How can a protein grip a surface that mixes greasy side chains, negative charges and an exposed strand edge? This site on a bacterial UPF0033 domain-containing protein presents all three to a nanobody.

Target sequence: MKMSKQEIKKLDLRGEICPYPMLKTNEELDSNKDLNILEVMTDHSPALSTIPPQALKRGFEVEINEINNSEWKITLTKEIEGEKK

Starting nanobody: QVQLQESGGGLVQAGGSLRLSCAASGRTDDIKSMGWFRQAPGKEREFVAAILLKYGVTKYVDSVKGRFTISRDNSKNTVYLEMNSLKPEDTAVYYCGAGNTNLIRPRGPYDVDYWGQGTQVTVSS

A model of the two together, with the target as the first chain:
Amino acid sequence: MKMSKQEIKKLDLRGEICPYPMLKTNEELDSNKDLNILEVMTDHSPALSTIPPQALKRGFEVEINEINNSEWKITLTKEIEGEKK
Amino acid sequence: QVQLQESGGGLVQAGGSLRLSCAASGRTDDIKSMGWFRQAPGKEREFVAAILLKYGVTKYVDSVKGRFTISRDNSKNTVYLEMNSLKPEDTAVYYCGAGNTNLIRPRGPYDVDYWGQGTQVTVSS
């Protein structure tokens, strides 16, 4: 039987510019210890360089998807202990 | 459809340096990530380093942080692994891997869709 308990949050940071996409993302990752998936929307391309290192350091896997030419979704998924290999 | 060719392996003394290269050819437009894995005799293949080609995000296994650097040259569809301060425990066959997603994991392997044939790195004490 699959466990379906997951916390998923969406954080729309379009319109934010450096340093706020990174700072607001870090705040969410740090303040919500039950968070399993954080989906971050941004239209500020430098966030694609600043958010991932901080998320990886916190144990989140990072996937980047281009929604359109100037908008991206950064999906941060907490790495589950059974996926170590 | 995609071919990965590693080069740059060899024999080196402890404390030495090597630079591995992995060139991708074929239908490379689908490749979003590339990286390096290694396998010592009698052990499972383990993740070493990865990079997202478009975005430049990198990840390393803890045992190589500060010693190894992954980089890319997108104009040549090539990634490099610069290995410094080599230790005997770095001895392994090093494999290049490539994936179709912009995904990097903090501890586990990323999704690898294509593998190279491997290049031997031997670090003597």

The structures, and every verdict on binding, are computed rather than measured. Numbering runs sequentially along each chain, without an antibody scheme.

Initially, the binder's CDR3 loop pairs its backbone with target Val62 and Ile64, while CDR2 reaches target Leu48, Pro52 and Glu66. Each mutant carries replacements in the binder and is compared with the parent, the best design so far.

Do leucine 103 to arginine and arginine 105 to asparagine improve on the parent? Yes, predicted binding improves. Leu103 merely rests against target Glu61 and Glu63, whereas Arg103 forms salt bridges with both. Asn105 gives up a bridge to Glu61 but still touches it. The positive charge seems better placed, and this mutant becomes the parent.

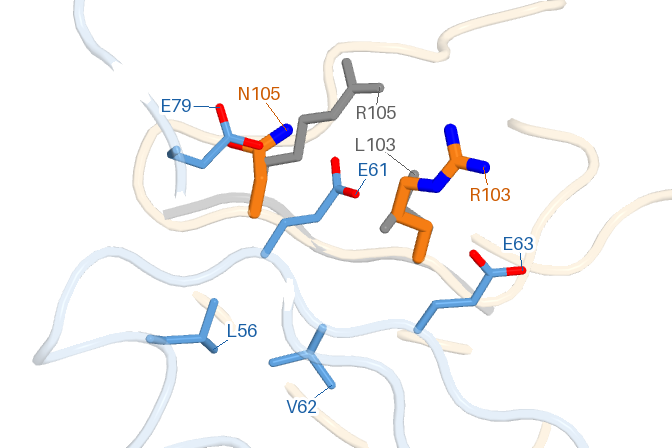
Leucine 103 to arginine and arginine 105 to asparagine near target Glu61 and Glu63, with old side chains gray, new ones orange and target residues blue. Throughout, dashed lines are the polar contacts of just the one model drawn; the discussion ignores those that don't recur across predictions.

Should we expect aspartate 30 to serine, tyrosine 110 to isoleucine and aspartate 111 to asparagine to preserve binding or change it? Preserve it, in the prediction. None of these positions steadily touches the target before or after, and the parent stays.

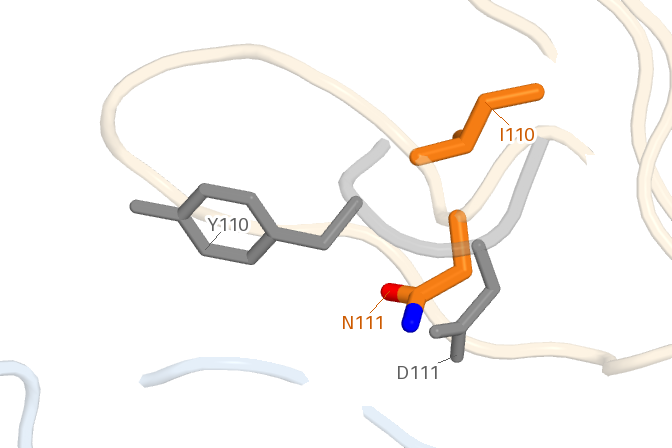
Tyrosine 110 to isoleucine and aspartate 111 to asparagine, with the parent laid onto the mutant's pose.

Are lysine 54 to tyrosine, isoleucine 104 to leucine and asparagine 105 to tyrosine beneficial? No, they are predicted to be detrimental. Leu104 and Tyr105 keep their predecessors' contacts, but uncharged Tyr54 loses the salt bridge to target Glu66, a plausible cause. Binder Arg103 also stops nestling against target Glu61.

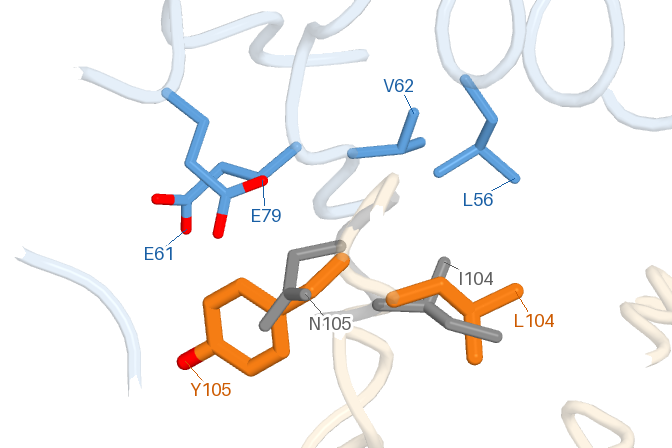
Isoleucine 104 to leucine and asparagine 105 to tyrosine near target Leu56, Glu61 and Val62.

Would valine 57 to tyrosine and asparagine 102 to glutamate make the nanobody bind differently? Yes, it is expected to bind far more weakly, and no reliable complex emerges. Tyrosine may be too bulky where Val57 meets target Pro52. Asn102 pairs with the backbone of target Ile64, and glutamate there would bring negative charge to an acidic strand.

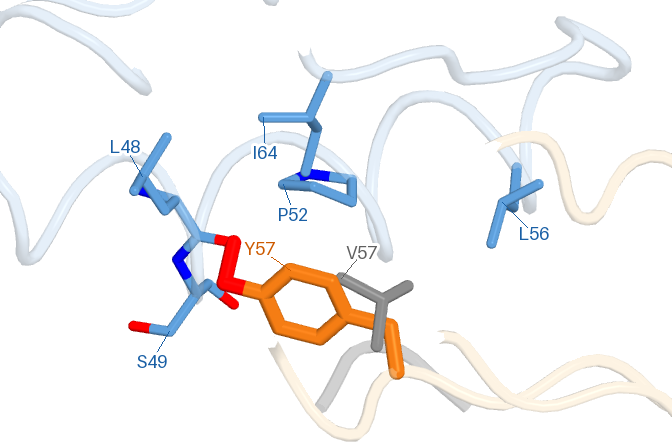
Valine 57 to tyrosine near target Leu48, Pro52 and Leu56.

Do tyrosine 55 to aspartate, asparagine 102 to serine and proline 106 to phenylalanine leave binding intact? No, they severely impair predicted binding, leaving the binder's placement uncertain. Aspartate probably suits target Leu48 and Ile64 poorly compared with Tyr55. Phenylalanine may not fit Pro106's niche around target Leu56, Gly59 and Phe60, and the effect of Ser102 cannot be separated.

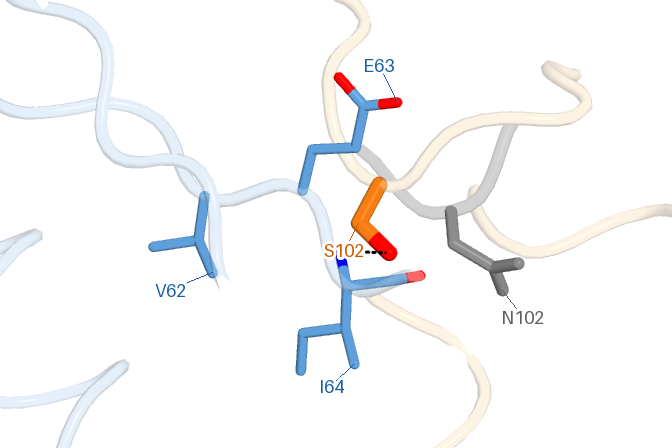
Asparagine 102 to serine beside target Val62, Glu63 and Ile64.

Do glycine 108 to arginine, tyrosine 110 to isoleucine and aspartate 111 to proline destabilize the association? No, the modelled association becomes more stable. The parent's Gly108 has no steady partner, while Arg108 bridges to target Glu79 despite lying against the target's positive Lys85. Binder Asn105 gains a hydrogen bond to Glu79 too. Positions 110 and 111 remain off the interface, though proline may stiffen the loop. All three replacements carry forward.

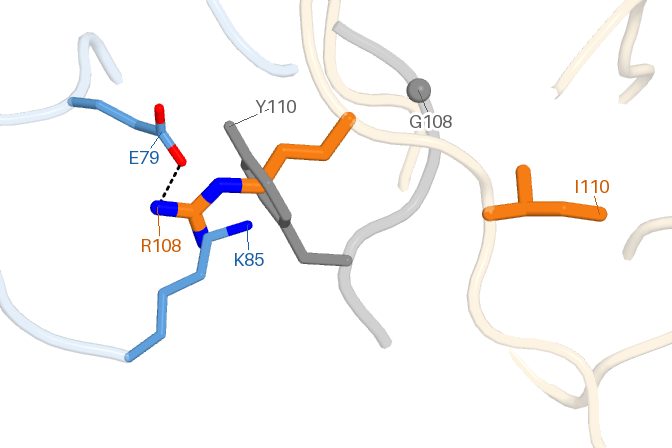
Glycine 108 to arginine and tyrosine 110 to isoleucine, with target Glu79 and Lys85.

Is binding improved by isoleucine 104 to asparagine and proline 106 to leucine? No, computed binding declines sharply, with no convincing arrangement of the pair. Both original residues lie against target Leu56. Polar asparagine may cover it poorly, while leucine removes proline's constraint on the backbone.

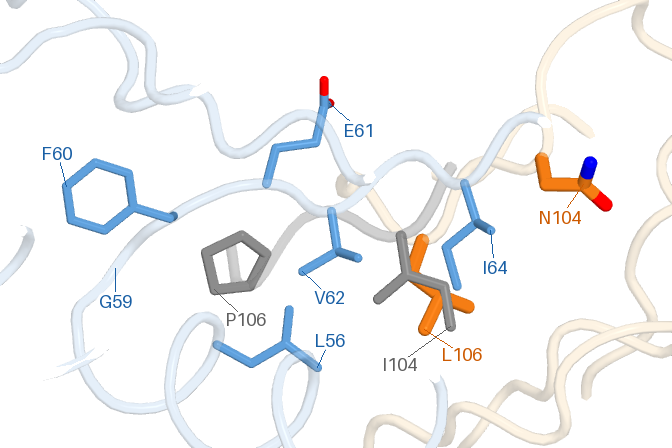
Isoleucine 104 to asparagine and proline 106 to leucine, overlaid on the parent's pose near target Leu56, Phe60 and Val62.

Should lysine 54 to serine, tyrosine 55 to arginine and asparagine 105 to leucine preserve binding or alter it? Alter it, much for the worse by prediction. No trustworthy structure results, but the old contacts suggest why. Serine cannot form a salt bridge with target Glu66, arginine brings charge to target Leu48 and Ile64, and leucine's side chain cannot hydrogen-bond to target Glu61 or Glu79.

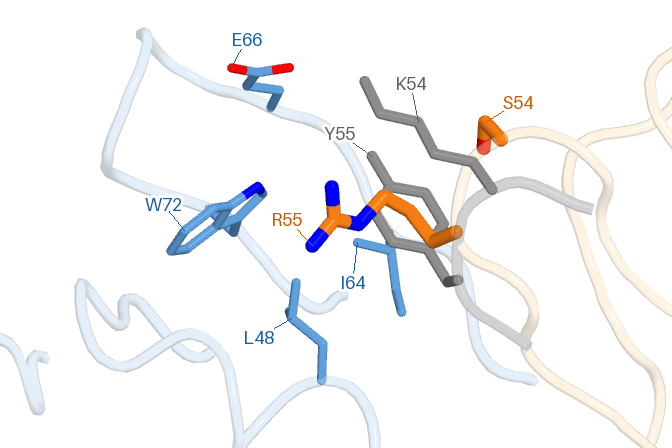
Lysine 54 to serine and tyrosine 55 to arginine near target Leu48, Ile64 and Glu66.

Can arginine 103 to asparagine, proline 106 to leucine and arginine 107 to lysine be considered helpful? No, they are highly detrimental to modelled binding, and the nanobody finds no dependable position. Arg107 only grazes the target, so the likelier costs are losing Pro106's fit and Arg103's bridges to target Glu61 and Glu63.

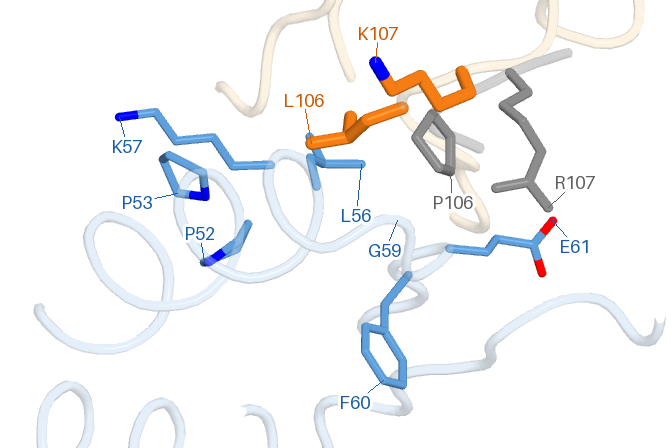
Proline 106 to leucine and arginine 107 to lysine, overlaid on the parent's pose near target Leu56, Gly59 and Phe60.

Would aspartate 29 to phenylalanine and aspartate 30 to isoleucine make any difference? No, essentially none is predicted. Acidic or greasy, these CDR1 residues make no lasting target contact, and the parent is kept.

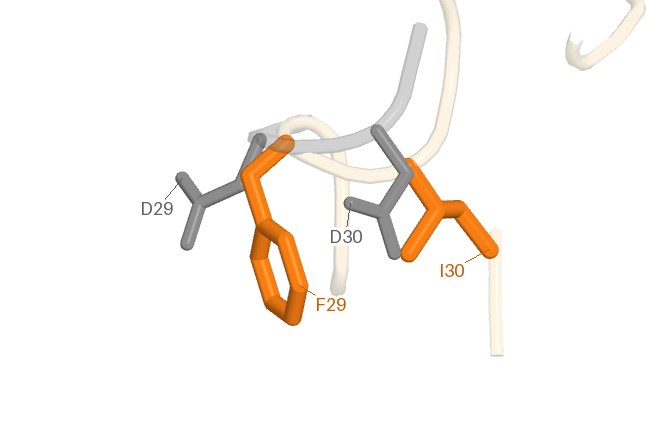
Aspartate 29 to phenylalanine and aspartate 30 to isoleucine in the binder.

Does binding stay intact with aspartate 30 to serine and proline 111 to asparagine? No, predicted binding weakens. Neither position holds the target before or after, yet binder Arg108 loses its bridge to target Glu79. Since earlier mutants altering position 30 are neutral, Pro111 may be helping to orient the loop.

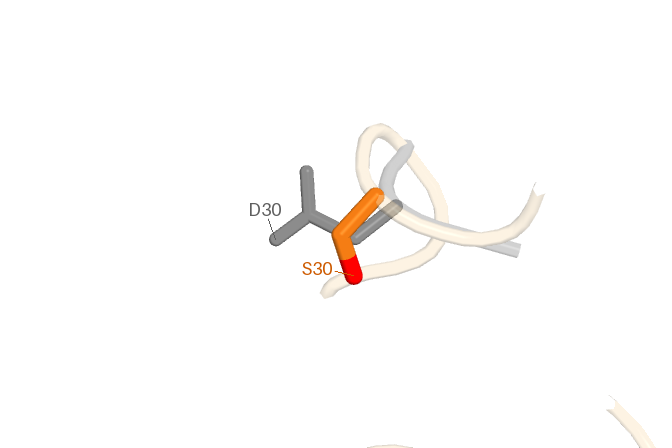
Aspartate 30 to serine, with no target residue close enough to draw.

Do asparagine 100 to leucine and aspartate 113 to alanine make the association less stable? No, computed stability is about the same. Neither the old nor the new residues steadily engage the target, and the replacements are left behind.

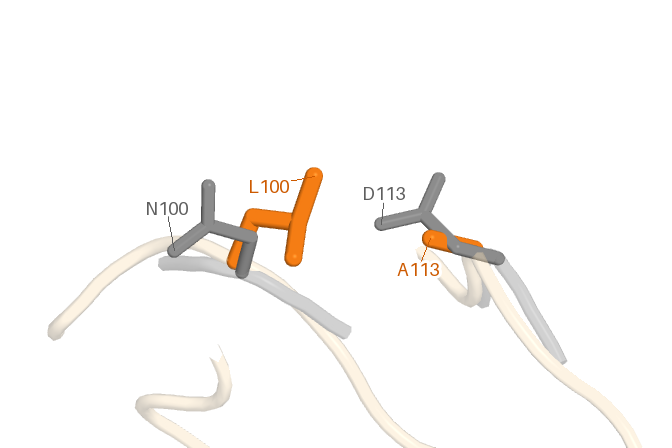
Asparagine 100 to leucine and aspartate 113 to alanine in the binder.

Do asparagine 100 to leucine and proline 109 to glycine improve on the parent? Yes, predicted binding improves greatly, although neither position has a steady target contact in either design. Elsewhere, binder Lys59 settles against target Leu56 and binder Asn102 against target Ile64, while binder Arg103 loses its bridge to target Glu63 and binder Asn105 its hydrogen bond to target Glu79. Leu100 also appears in the preceding neutral mutant, so glycine's flexibility, alone or with leucine, may let the loop reseat. This mutant becomes the parent.

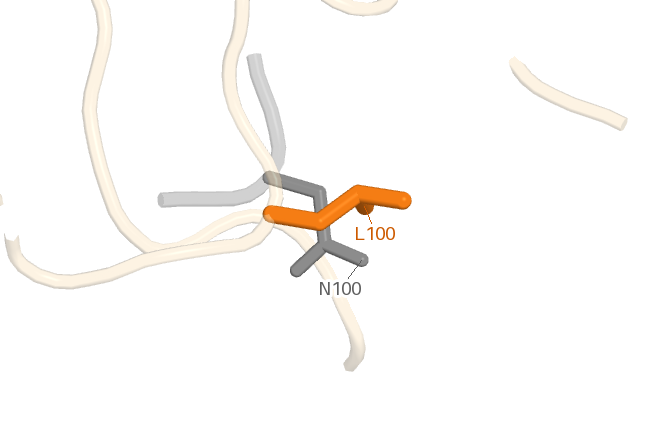
Asparagine 100 to leucine, with no target residue close enough to draw.

Should we expect proline 106 to glutamate, arginine 107 to phenylalanine and arginine 108 to serine to maintain binding or change it? Change it, with a large predicted loss. Glu106 abandons proline's niche and, despite a backbone hydrogen bond, puts like charge beside target Glu79. Phe107 touches Glu79 without the former salt bridge, and Ser108 loses the bridges to target Glu61 and Glu79.

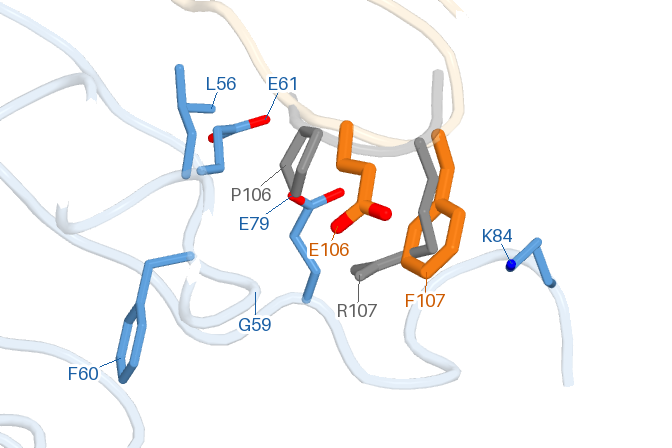
Proline 106 to glutamate and arginine 107 to phenylalanine near target Leu56, Glu61 and Glu79.

Do valine 57 to proline, isoleucine 104 to phenylalanine and proline 106 to glutamine benefit binding? No, they are computed to be very detrimental. Position 57 shifts from target Pro52 to Leu48, and Phe104 keeps isoleucine's contacts. Gln106 still touches target Leu56 but leaves Gly59, Phe60 and Glu61, while binder Arg107 and Arg108 lose their bridges to target Glu79. New CDR2 contacts and a backbone hydrogen bond from Gln106 to Glu79 apparently cannot compensate.

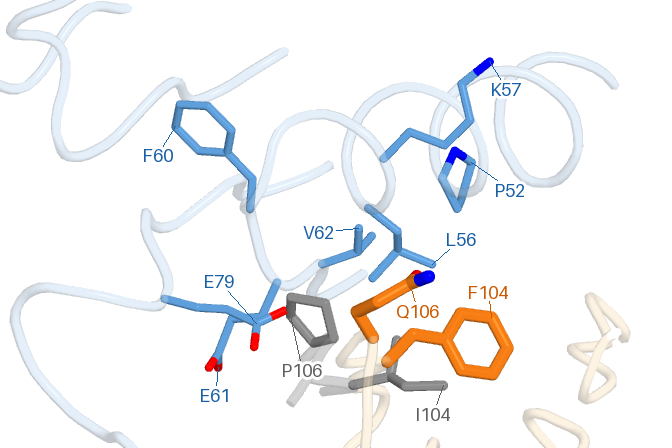
Isoleucine 104 to phenylalanine and proline 106 to glutamine near target Leu56, Val62 and Glu79.

Would tyrosine 55 to glutamine and isoleucine 104 to valine make the nanobody bind differently? No, predicted binding is essentially unchanged. Gln55 still lies against target Leu48 and Ile64, so a ring seems unnecessary. Val104 retains the contact with target Leu56 and the backbone pairing with Val62, and binder Asn102 adds a hydrogen bond to the backbone of target Ile64. The parent stays.

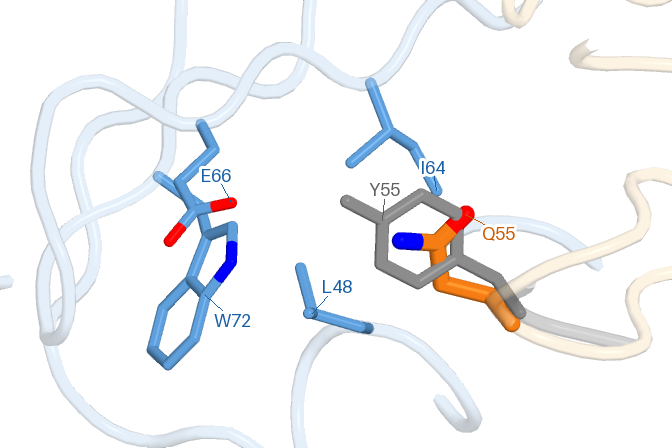
Tyrosine 55 to glutamine near target Leu48, Ile64 and Trp72.

The best design overall carries Leu100, Arg103, Asn105, Arg108, Gly109, Ile110 and Pro111. It is predicted to bind far better than the start, through a confidently modelled interface.

Final sequence: QVQLQESGGGLVQAGGSLRLSCAASGRTDDIKSMGWFRQAPGKEREFVAAILLKYGVTKYVDSVKGRFTISRDNSKNTVYLEMNSLKPEDTAVYYCGAGLTNRINPRRGIPVDYWGQGTQVTVSS

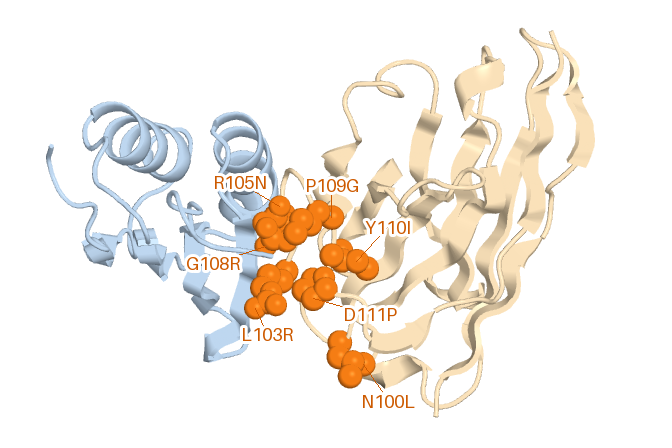
The final complex, with the target pale blue, the binder pale orange and side chains that differ from the start as orange spheres.

What, then, does this target want? The predictions favor backbone pairing from binder positions 102 and 104 to target Ile64 and Val62, with isoleucine or valine at 104 covering target Leu56. They favor proline at 106: every mutant lacking it fares far worse, though none changes it alone. Positive binder residues at 54, 103, 107 and 108 meet the target's glutamates, and Asn105 adds a hydrogen bond. Uncharged residues at 55 and valine at 57 suit the greasy patch, while Gly109 and Pro111 may help by shaping CDR3. The predictions argue against stripping those positive charges and, less certainly, against charge at 55, bulk at 57, polarity at 104 or acids at 102 and 106.